The site on this target, an S1 motif domain-containing protein from a Flavobacteriaceae bacterium, posed a problem of mixed chemistry. Greasy side chains lay among lysines, glutamates and backbone polar groups, and a binder had to cover the first without burying the rest unpaired. All structures and binding outcomes here were computational estimates, and none was measured.

The target sequence was: MQIKYMQDKKEIKFKGIISGITDWGLYVELEENKCEGMVYIRDLKEDRFVFKESEQALIGRETEKKYRLGDEVFVMVKKTDLVKKHLDFIII

The starting binder, a nanobody, was: EVQLVESGGGLVQAGGSLRLSCVASGITLGDSLLAWYRQPPGNERDWVATILIGITQYADSVKGRFTVSRDNAKNTLYLQMNSLEPEDTATYYCWDFDNDIWGQGTLVTVSS

A model of the two together, with the target as the first chain:
């Protein structure tokens, strides 16, 4: 789903909780039904994020923004995979 | 051919109810992200409601009055509209995220 989707469909967003952190991205559980999806680190475009094990967080190199377990985020759906029951998200 | 076809629109007096249907063919709706939008005469298309798996969300203007649901056995998305107001007058469209397709719309006219 393209940049147009994100602009045209801004009202379609979901509240989630960061449920996992890896060096390739964040797992996010949707609050309402516990469905889990992935936010890939390459899709965190506000900064160049790196995983810092000592902090157990993804940390932005320029902004020092942190994504940690338990943080609340809002996401849009980037992709669905009905066969694997996987969701990819974009944090907004 | 992949199609979404809305139906159930019509003329109704304020305070009335309608149930819209969106039947999919050529695809299976399943648990995918689906939405209802509406376009009032002379205006832009506005978001109305969303369903993803079991999560439902509504625009503030319809919350408490409209209910979105799906019946996977019938491959159909529904919008139950209660306590209709003249401001709900619009062409209603369903949208499927996976295929980025829209139905052709069904007209709802609410008279005072």

Numbering runs sequentially along each chain and follows no antibody scheme. In the starting model, the binder's CDR1 and framework gathered around target I12, CDR2 covered target F14, and CDR3 lay along target V77 to T80. Each round applied swaps to the working design, the best binder so far.

Round 1 tried L33I, I55A and F97D, and the prediction was that they greatly weakened binding. Binder L33 in CDR1 had rested on target I12 and V77, I55 in CDR2 on target F14, L30, E32 and N33, and F97 in CDR3 on target M1, Y5 and V77 to K79. No reliable pose remained. Alanine and aspartate both offer less nonpolar surface, which may have loosened two loops at once.

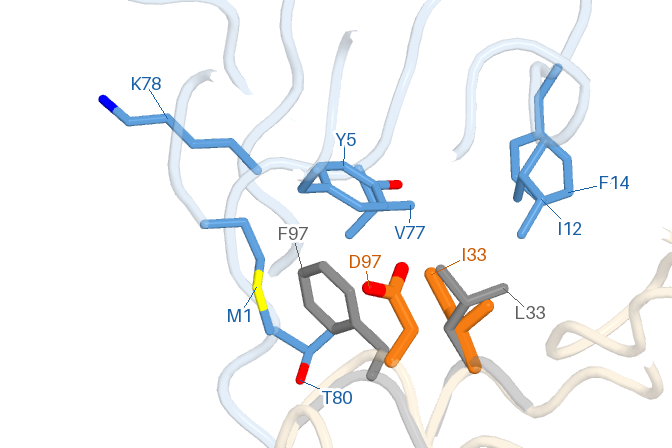
Binder swaps F97D and L33I near target Y5, I12 and V77, with old side chains gray, new ones orange and target residues blue. In every panel, a dashed line is a polar contact in that particular model; the discussion ignores those that don't recur across predictions.

Round 2 swapped L52Y, I53Y and T56R into the working design, and modelled binding fell sharply. In CDR2, L52 had touched target F14, I53 had touched target C35, and T56 had grazed target E32. The variant could not be placed with confidence. Two bulky tyrosines, each with a hydroxyl needing a partner, may have been hard to accommodate.

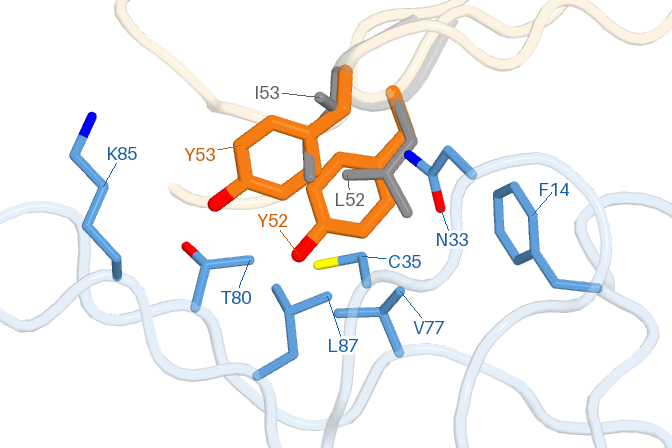
Binder L52Y and I53Y near target F14, C35 and L87.

Once I53D and I55L were made in round 3, the binder was expected to grip far more loosely. Its two isoleucines had covered target C35 and the patch around F14, and no dependable pose survived their replacement. Aspartate beside a largely nonpolar cysteine was the likelier culprit, though leucine's different branching could also have mattered.

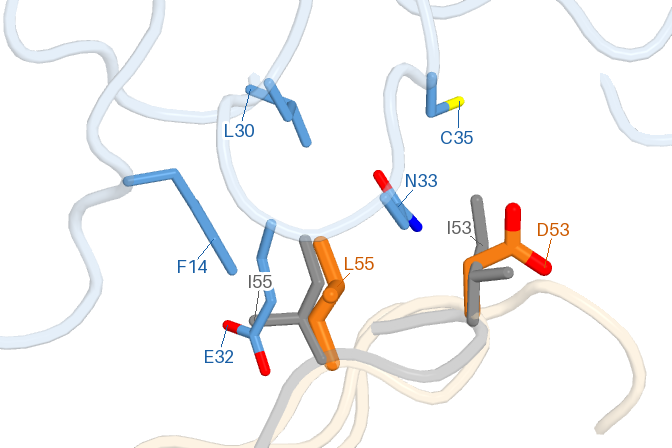
Binder I55L and I53D near target F14, L30 and C35.

In round 4, L33E, T56Y, F97L and D98F rendered the binder much less potent by prediction, with no trustworthy pose. Glutamate brought a charge to where binder L33 had met target I12 and V77, and phenylalanine could not reproduce the side-chain hydrogen bonding of D98 at target T80. Either could have hurt, as could the smaller leucine at binder 97 or the larger tyrosine at 56.

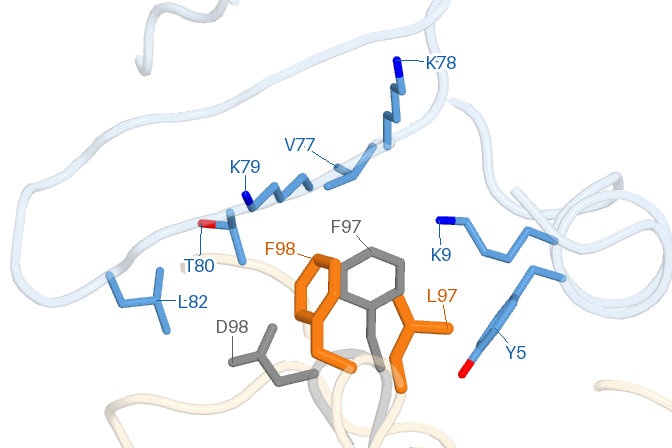
Binder F97L and D98F near target V77, K79 and T80.

When round 5 introduced L33A, T50M and I53L, the computed interaction weakened greatly and the pose became uncertain. Binder L33 and T50 had both touched target I12, so shortening one and lengthening the other may have spoiled the fit around it. The leucine also reshaped the side chain facing target C35.

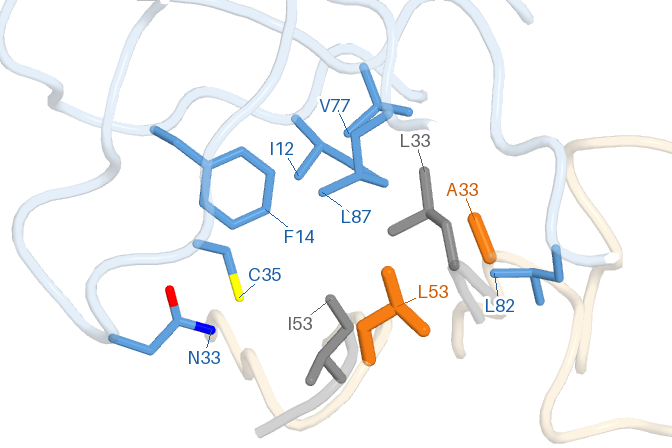
Binder I53L and L33A near target I12, C35 and V77.

For S32V, I55Y and F97I in round 6, the estimate was much weaker binding. Binder S32 had leaned on target L82, while I55 and F97 had made broad contacts. No convincing pose emerged to explain the loss, although tyrosine may have been too large beside target F14 and L30.

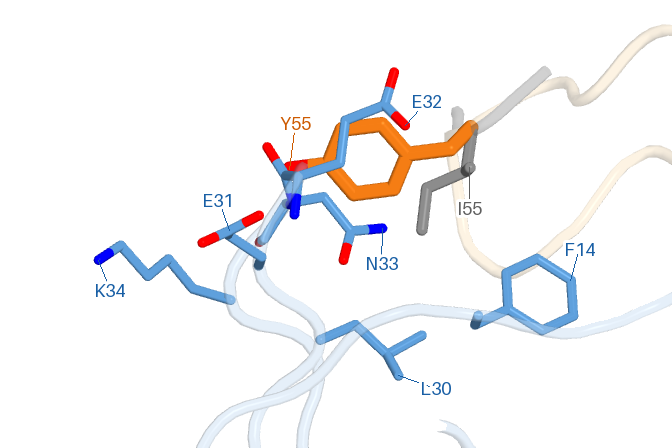
Binder I55Y near target F14, L30, E32 and N33.

Round 7 placed G54D and F97N in the working design, still the starting sequence, and they boosted predicted binding. Binder G54 in CDR2 had only brushed target N33, whereas aspartate hydrogen-bonded to it. At binder 97, the ring's broad packing gave way to a hydrogen bond from asparagine to the backbone of target V77. Binder D98 settled against target T80, while Y37 lost its packing on target K9 and I55 its packing on target L30.

An asparagine amide can donate to a backbone carbonyl, which the aspartate tried earlier at 97 could not. Well-aimed polar bonds apparently outweighed the lost packing, though the credit could not be divided. Both swaps were carried forward.

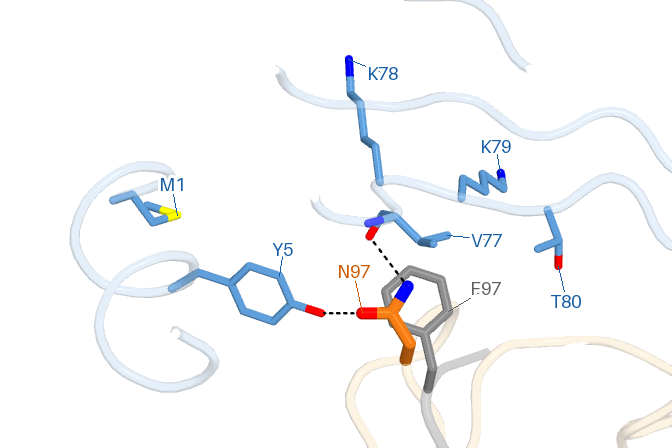
Binder F97N near target Y5, V77, K78 and K79.

With T28R, D31G and D98N made in round 8, the binder was modelled to grip more tightly. Binder N98 kept the aspartate's hydrogen bonds to target T80 and its backbone, and the binder's own backbone at 98 now bonded to target K79. Asparagine is similar in shape but neutral, so it may have been cheaper to bury. In CDR1, R28 found no lasting partner and G31 merely skimmed target T80 and L82. Binder D31 had already lost its initial salt bridge to target K85, so little was given up there. All three swaps joined the working design.

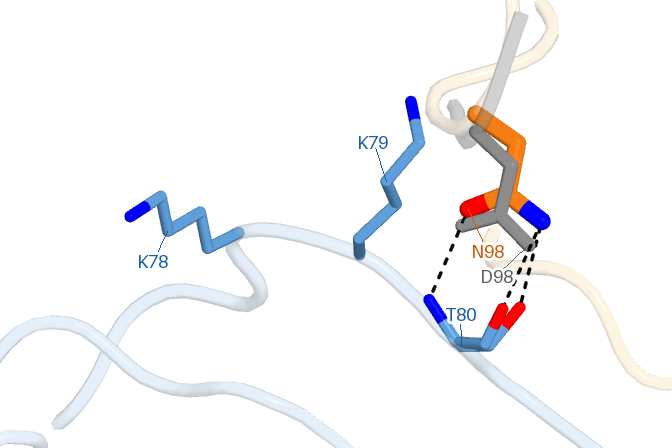
Binder D98N near target K78, K79 and T80.

Round 9 combined T50W, L52V, T56N and N98V, leaving the binder far less potent in the prediction and without a credible pose. Tryptophan may have crowded target I12, where binder T50 had fitted. The valines shortened the reach toward target F14 and removed the amide that had bonded to target T80. Binder T56 had held no steady contact.

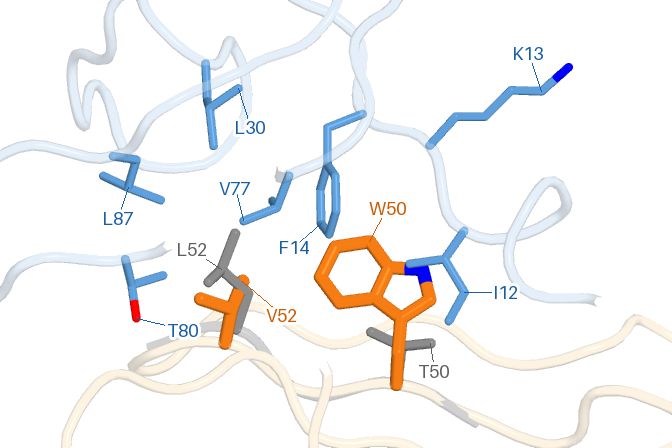
Binder L52V and T50W near target I12 and F14.

Once L52V and N98K were introduced in round 10, the predicted interaction became far weaker, and the binder had no settled placement. Valine offered target F14 less surface than leucine had. Lysine replaced a short amide bonded to target T80 with a long positive chain near target K78 and K79, a plausible second penalty.

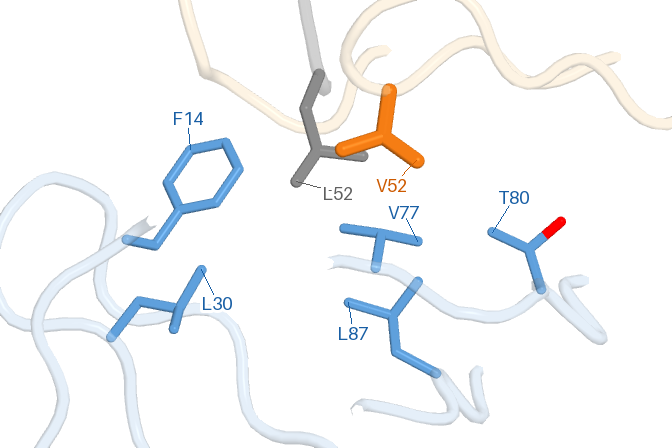
Binder L52V near target F14, L30 and V77.

The forecast for I55Q and D100M in round 11 was a large loss of binding. Binder I55 had lain against target F14, E32 and N33, and D100 in CDR3 had just reached target K9. No reliable pose was found. Glutamine may have been a poor cover for the aromatic ring, and methionine gave up any attraction to the lysine.

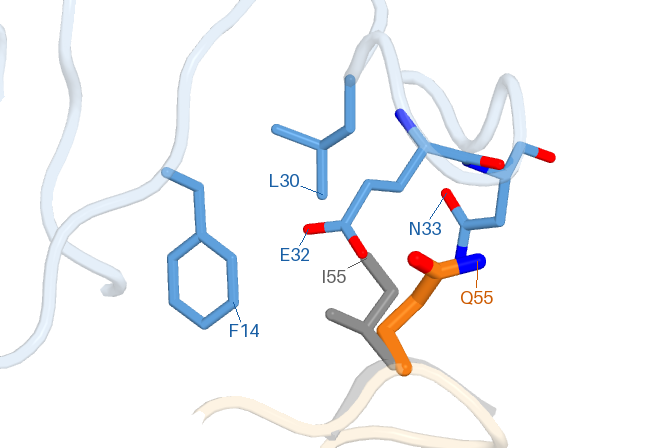
Binder I55Q near target F14, E32 and N33.

Swapped in during round 12, G31D, S32G, L52F and N99G improved computed binding. Binder L52 had packed only against target F14, but phenylalanine reached F14, L30, V77, L87 and F89, a hydrophobic pocket lined by strand residues. Filling it was the likeliest source of the gain, although no variant isolated that swap. The tyrosine tried there earlier would have brought a hydroxyl into these greasy surroundings.

Binder D31 and G32 stayed at the fringe near target L82, and position 99 had no steady contact before or after. Binder N98 lost one hydrogen bond to target T80 but kept the one to its backbone. This variant became the working design.

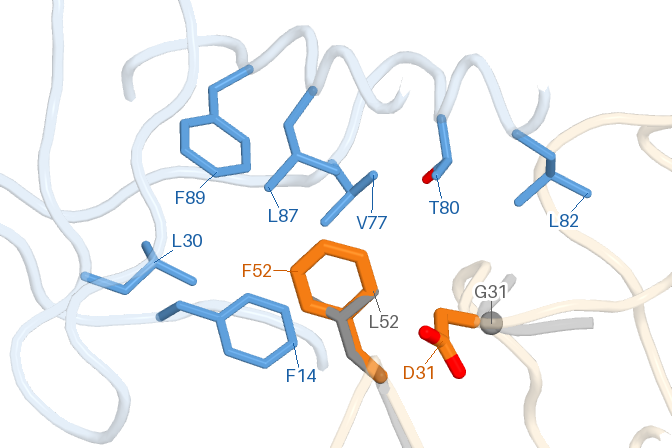
Binder L52F and G31D with target F14, L30, V77, L82, L87 and F89.

After L33S, D54Q, I55R and N98A in round 13, the expected grip was much looser, and no pose was dependable. Serine and arginine put polar groups where binder L33 and I55 had flanked target F14. Alanine removed the amide facing target T80, and glutamine lengthened the side chain bonded to target N33. Any of these might have contributed.

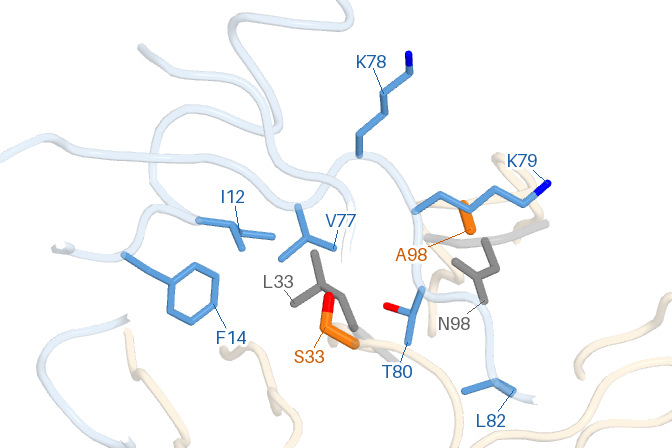
Binder L33S and N98A near target I12, F14 and T80.

In round 14, G32S and N97F restored two starting residues and made the binder less potent by prediction. Binder F97 packed against target Y5, V77, K78 and K79, but the asparagine's hydrogen bonds to the V77 and K78 backbone were gone. Binder N98 exchanged its packing and backbone bond at target T80 for a bond to that side chain, and F52 lost touch with target F89. Since S32 only grazed target T80, the result suggested, without proving, that this strand preferred backbone bonding to aromatic cover. Neither swap was kept.

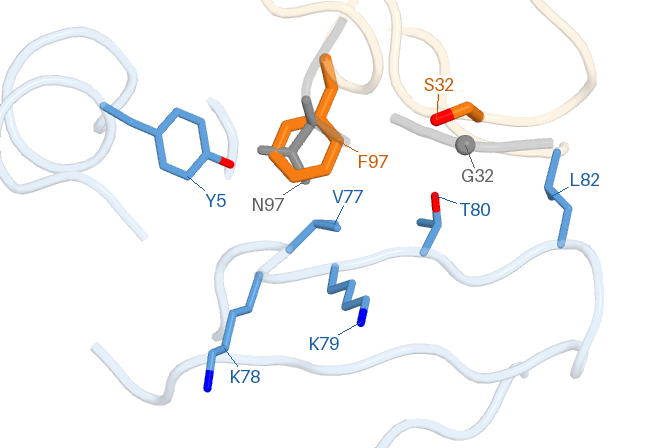
Binder N97F and G32S near target Y5, V77, K78 and T80.

When Q57Y and N97Y were introduced in round 15, the modelled interaction weakened greatly. Binder Q57 in CDR2 had bonded to the backbone of target K13 and rested on F14, while N97 had held the backbone of target V77 and K78. The binder now adopted a different pose, with Y57 on target T80 and Y97 against target C35 and bonded to the E36 backbone. Losing both amides may have removed what held the original orientation.

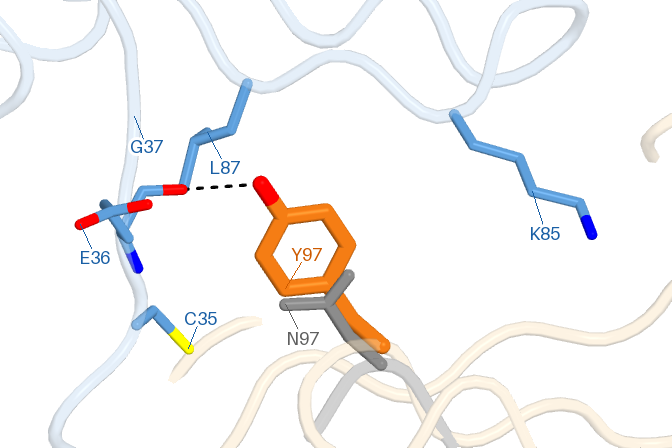
Binder N97Y near target C35, E36 and G37.

For round 16, with A35I and D54H, the prediction was far weaker binding and no secure pose. Binder A35, at the end of CDR1, had lain just within reach of target I12, where isoleucine may have lacked room. Histidine may also have failed to reproduce the hydrogen bond from binder D54 to target N33.

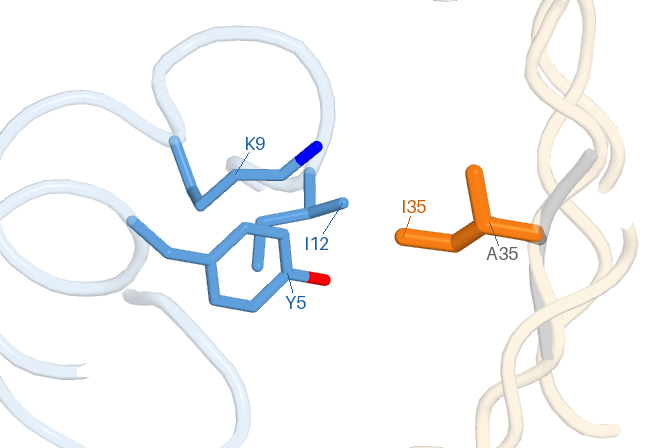
Binder A35I near target Y5, K9 and I12.

Put into the working design in round 17, L33G and N97K severely impaired predicted binding. Glycine deleted the side chain that had touched target I12, F14 and V77. Lysine replaced the backbone-bonding amide with a positive charge beside target K78 and K79. Both were plausible reasons why no firm pose remained.

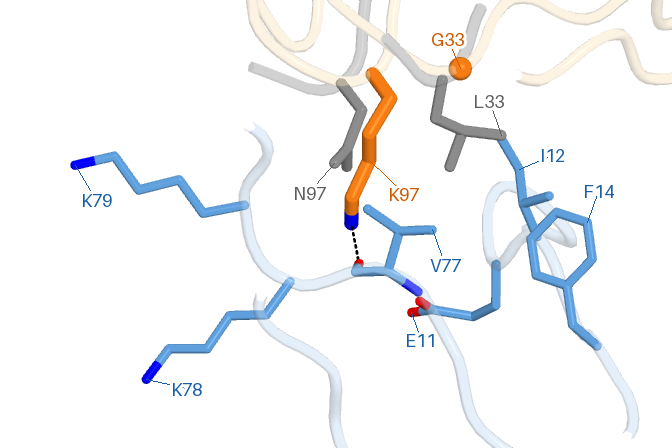
Binder N97K and L33G near target I12, V77, K78 and K79.

Once G30L, L33T, F52L and N98Q were made in round 18, the computed grip was far looser and the pose unresolved. Binder G30 had barely reached target L82. Threonine at 33 and leucine at 52 shrank neighboring contacts on target F14 and V77, while glutamine may have overshot target T80. Leucine at 52 had supported a pose in earlier designs, so it probably did not explain the loss alone.

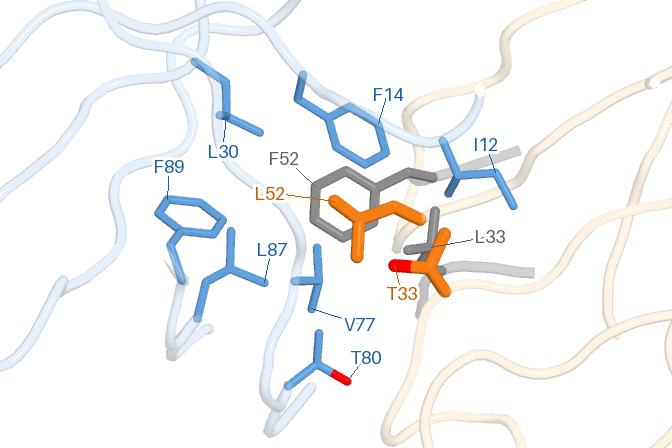
Binder F52L and L33T near target I12, F14, V77 and F89.

The best design overall came from round 12, with a confidently modelled interface and far stronger predicted binding than the start. It carried T28R, S32G, L52F, G54D, F97N, D98N and N99G, with position 31 returned to aspartate.

Its sequence was: EVQLVESGGGLVQAGGSLRLSCVASGIRLGDGLLAWYRQPPGNERDWVATIFIDITQYADSVKGRFTVSRDNAKNTLYLQMNSLEPEDTATYYCWDNNGDIWGQGTLVTVSS

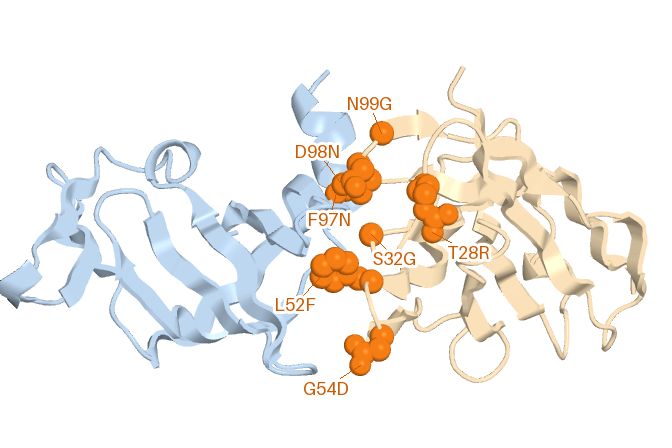
The whole final complex, with the target pale blue, the binder pale orange and side chains that differ from the start as orange spheres.

For this target, the predictions favored a nonpolar center bordered by short polar side chains. The center was binder F52 in the pocket of target F14, L30, V77, L87 and F89, supported by binder L33 on target I12, F14 and V77, I55 on target F14, and I53 on target C35. Binder Y37, W47 and T50 surrounded target I12, while W95 and W102 covered target K9. At the border, binder N97 and N98 bonded to the backbone of target V77, K78 and T80, Q57 to the backbone of target K13, and D54 to target N33.

The predictions disfavored variants with smaller or polar residues at binder 33 and 55, valine or tyrosine at 52, a replacement for I53, added bulk at 35 or 50, or lysines and aromatic rings in place of the asparagines at 97 and 98. Because swaps always came in groups, these preferences remained inferences. The favored recipe was to fill the greasy pocket, keep the close fit around target I12, and offer compact amides to the target's backbone.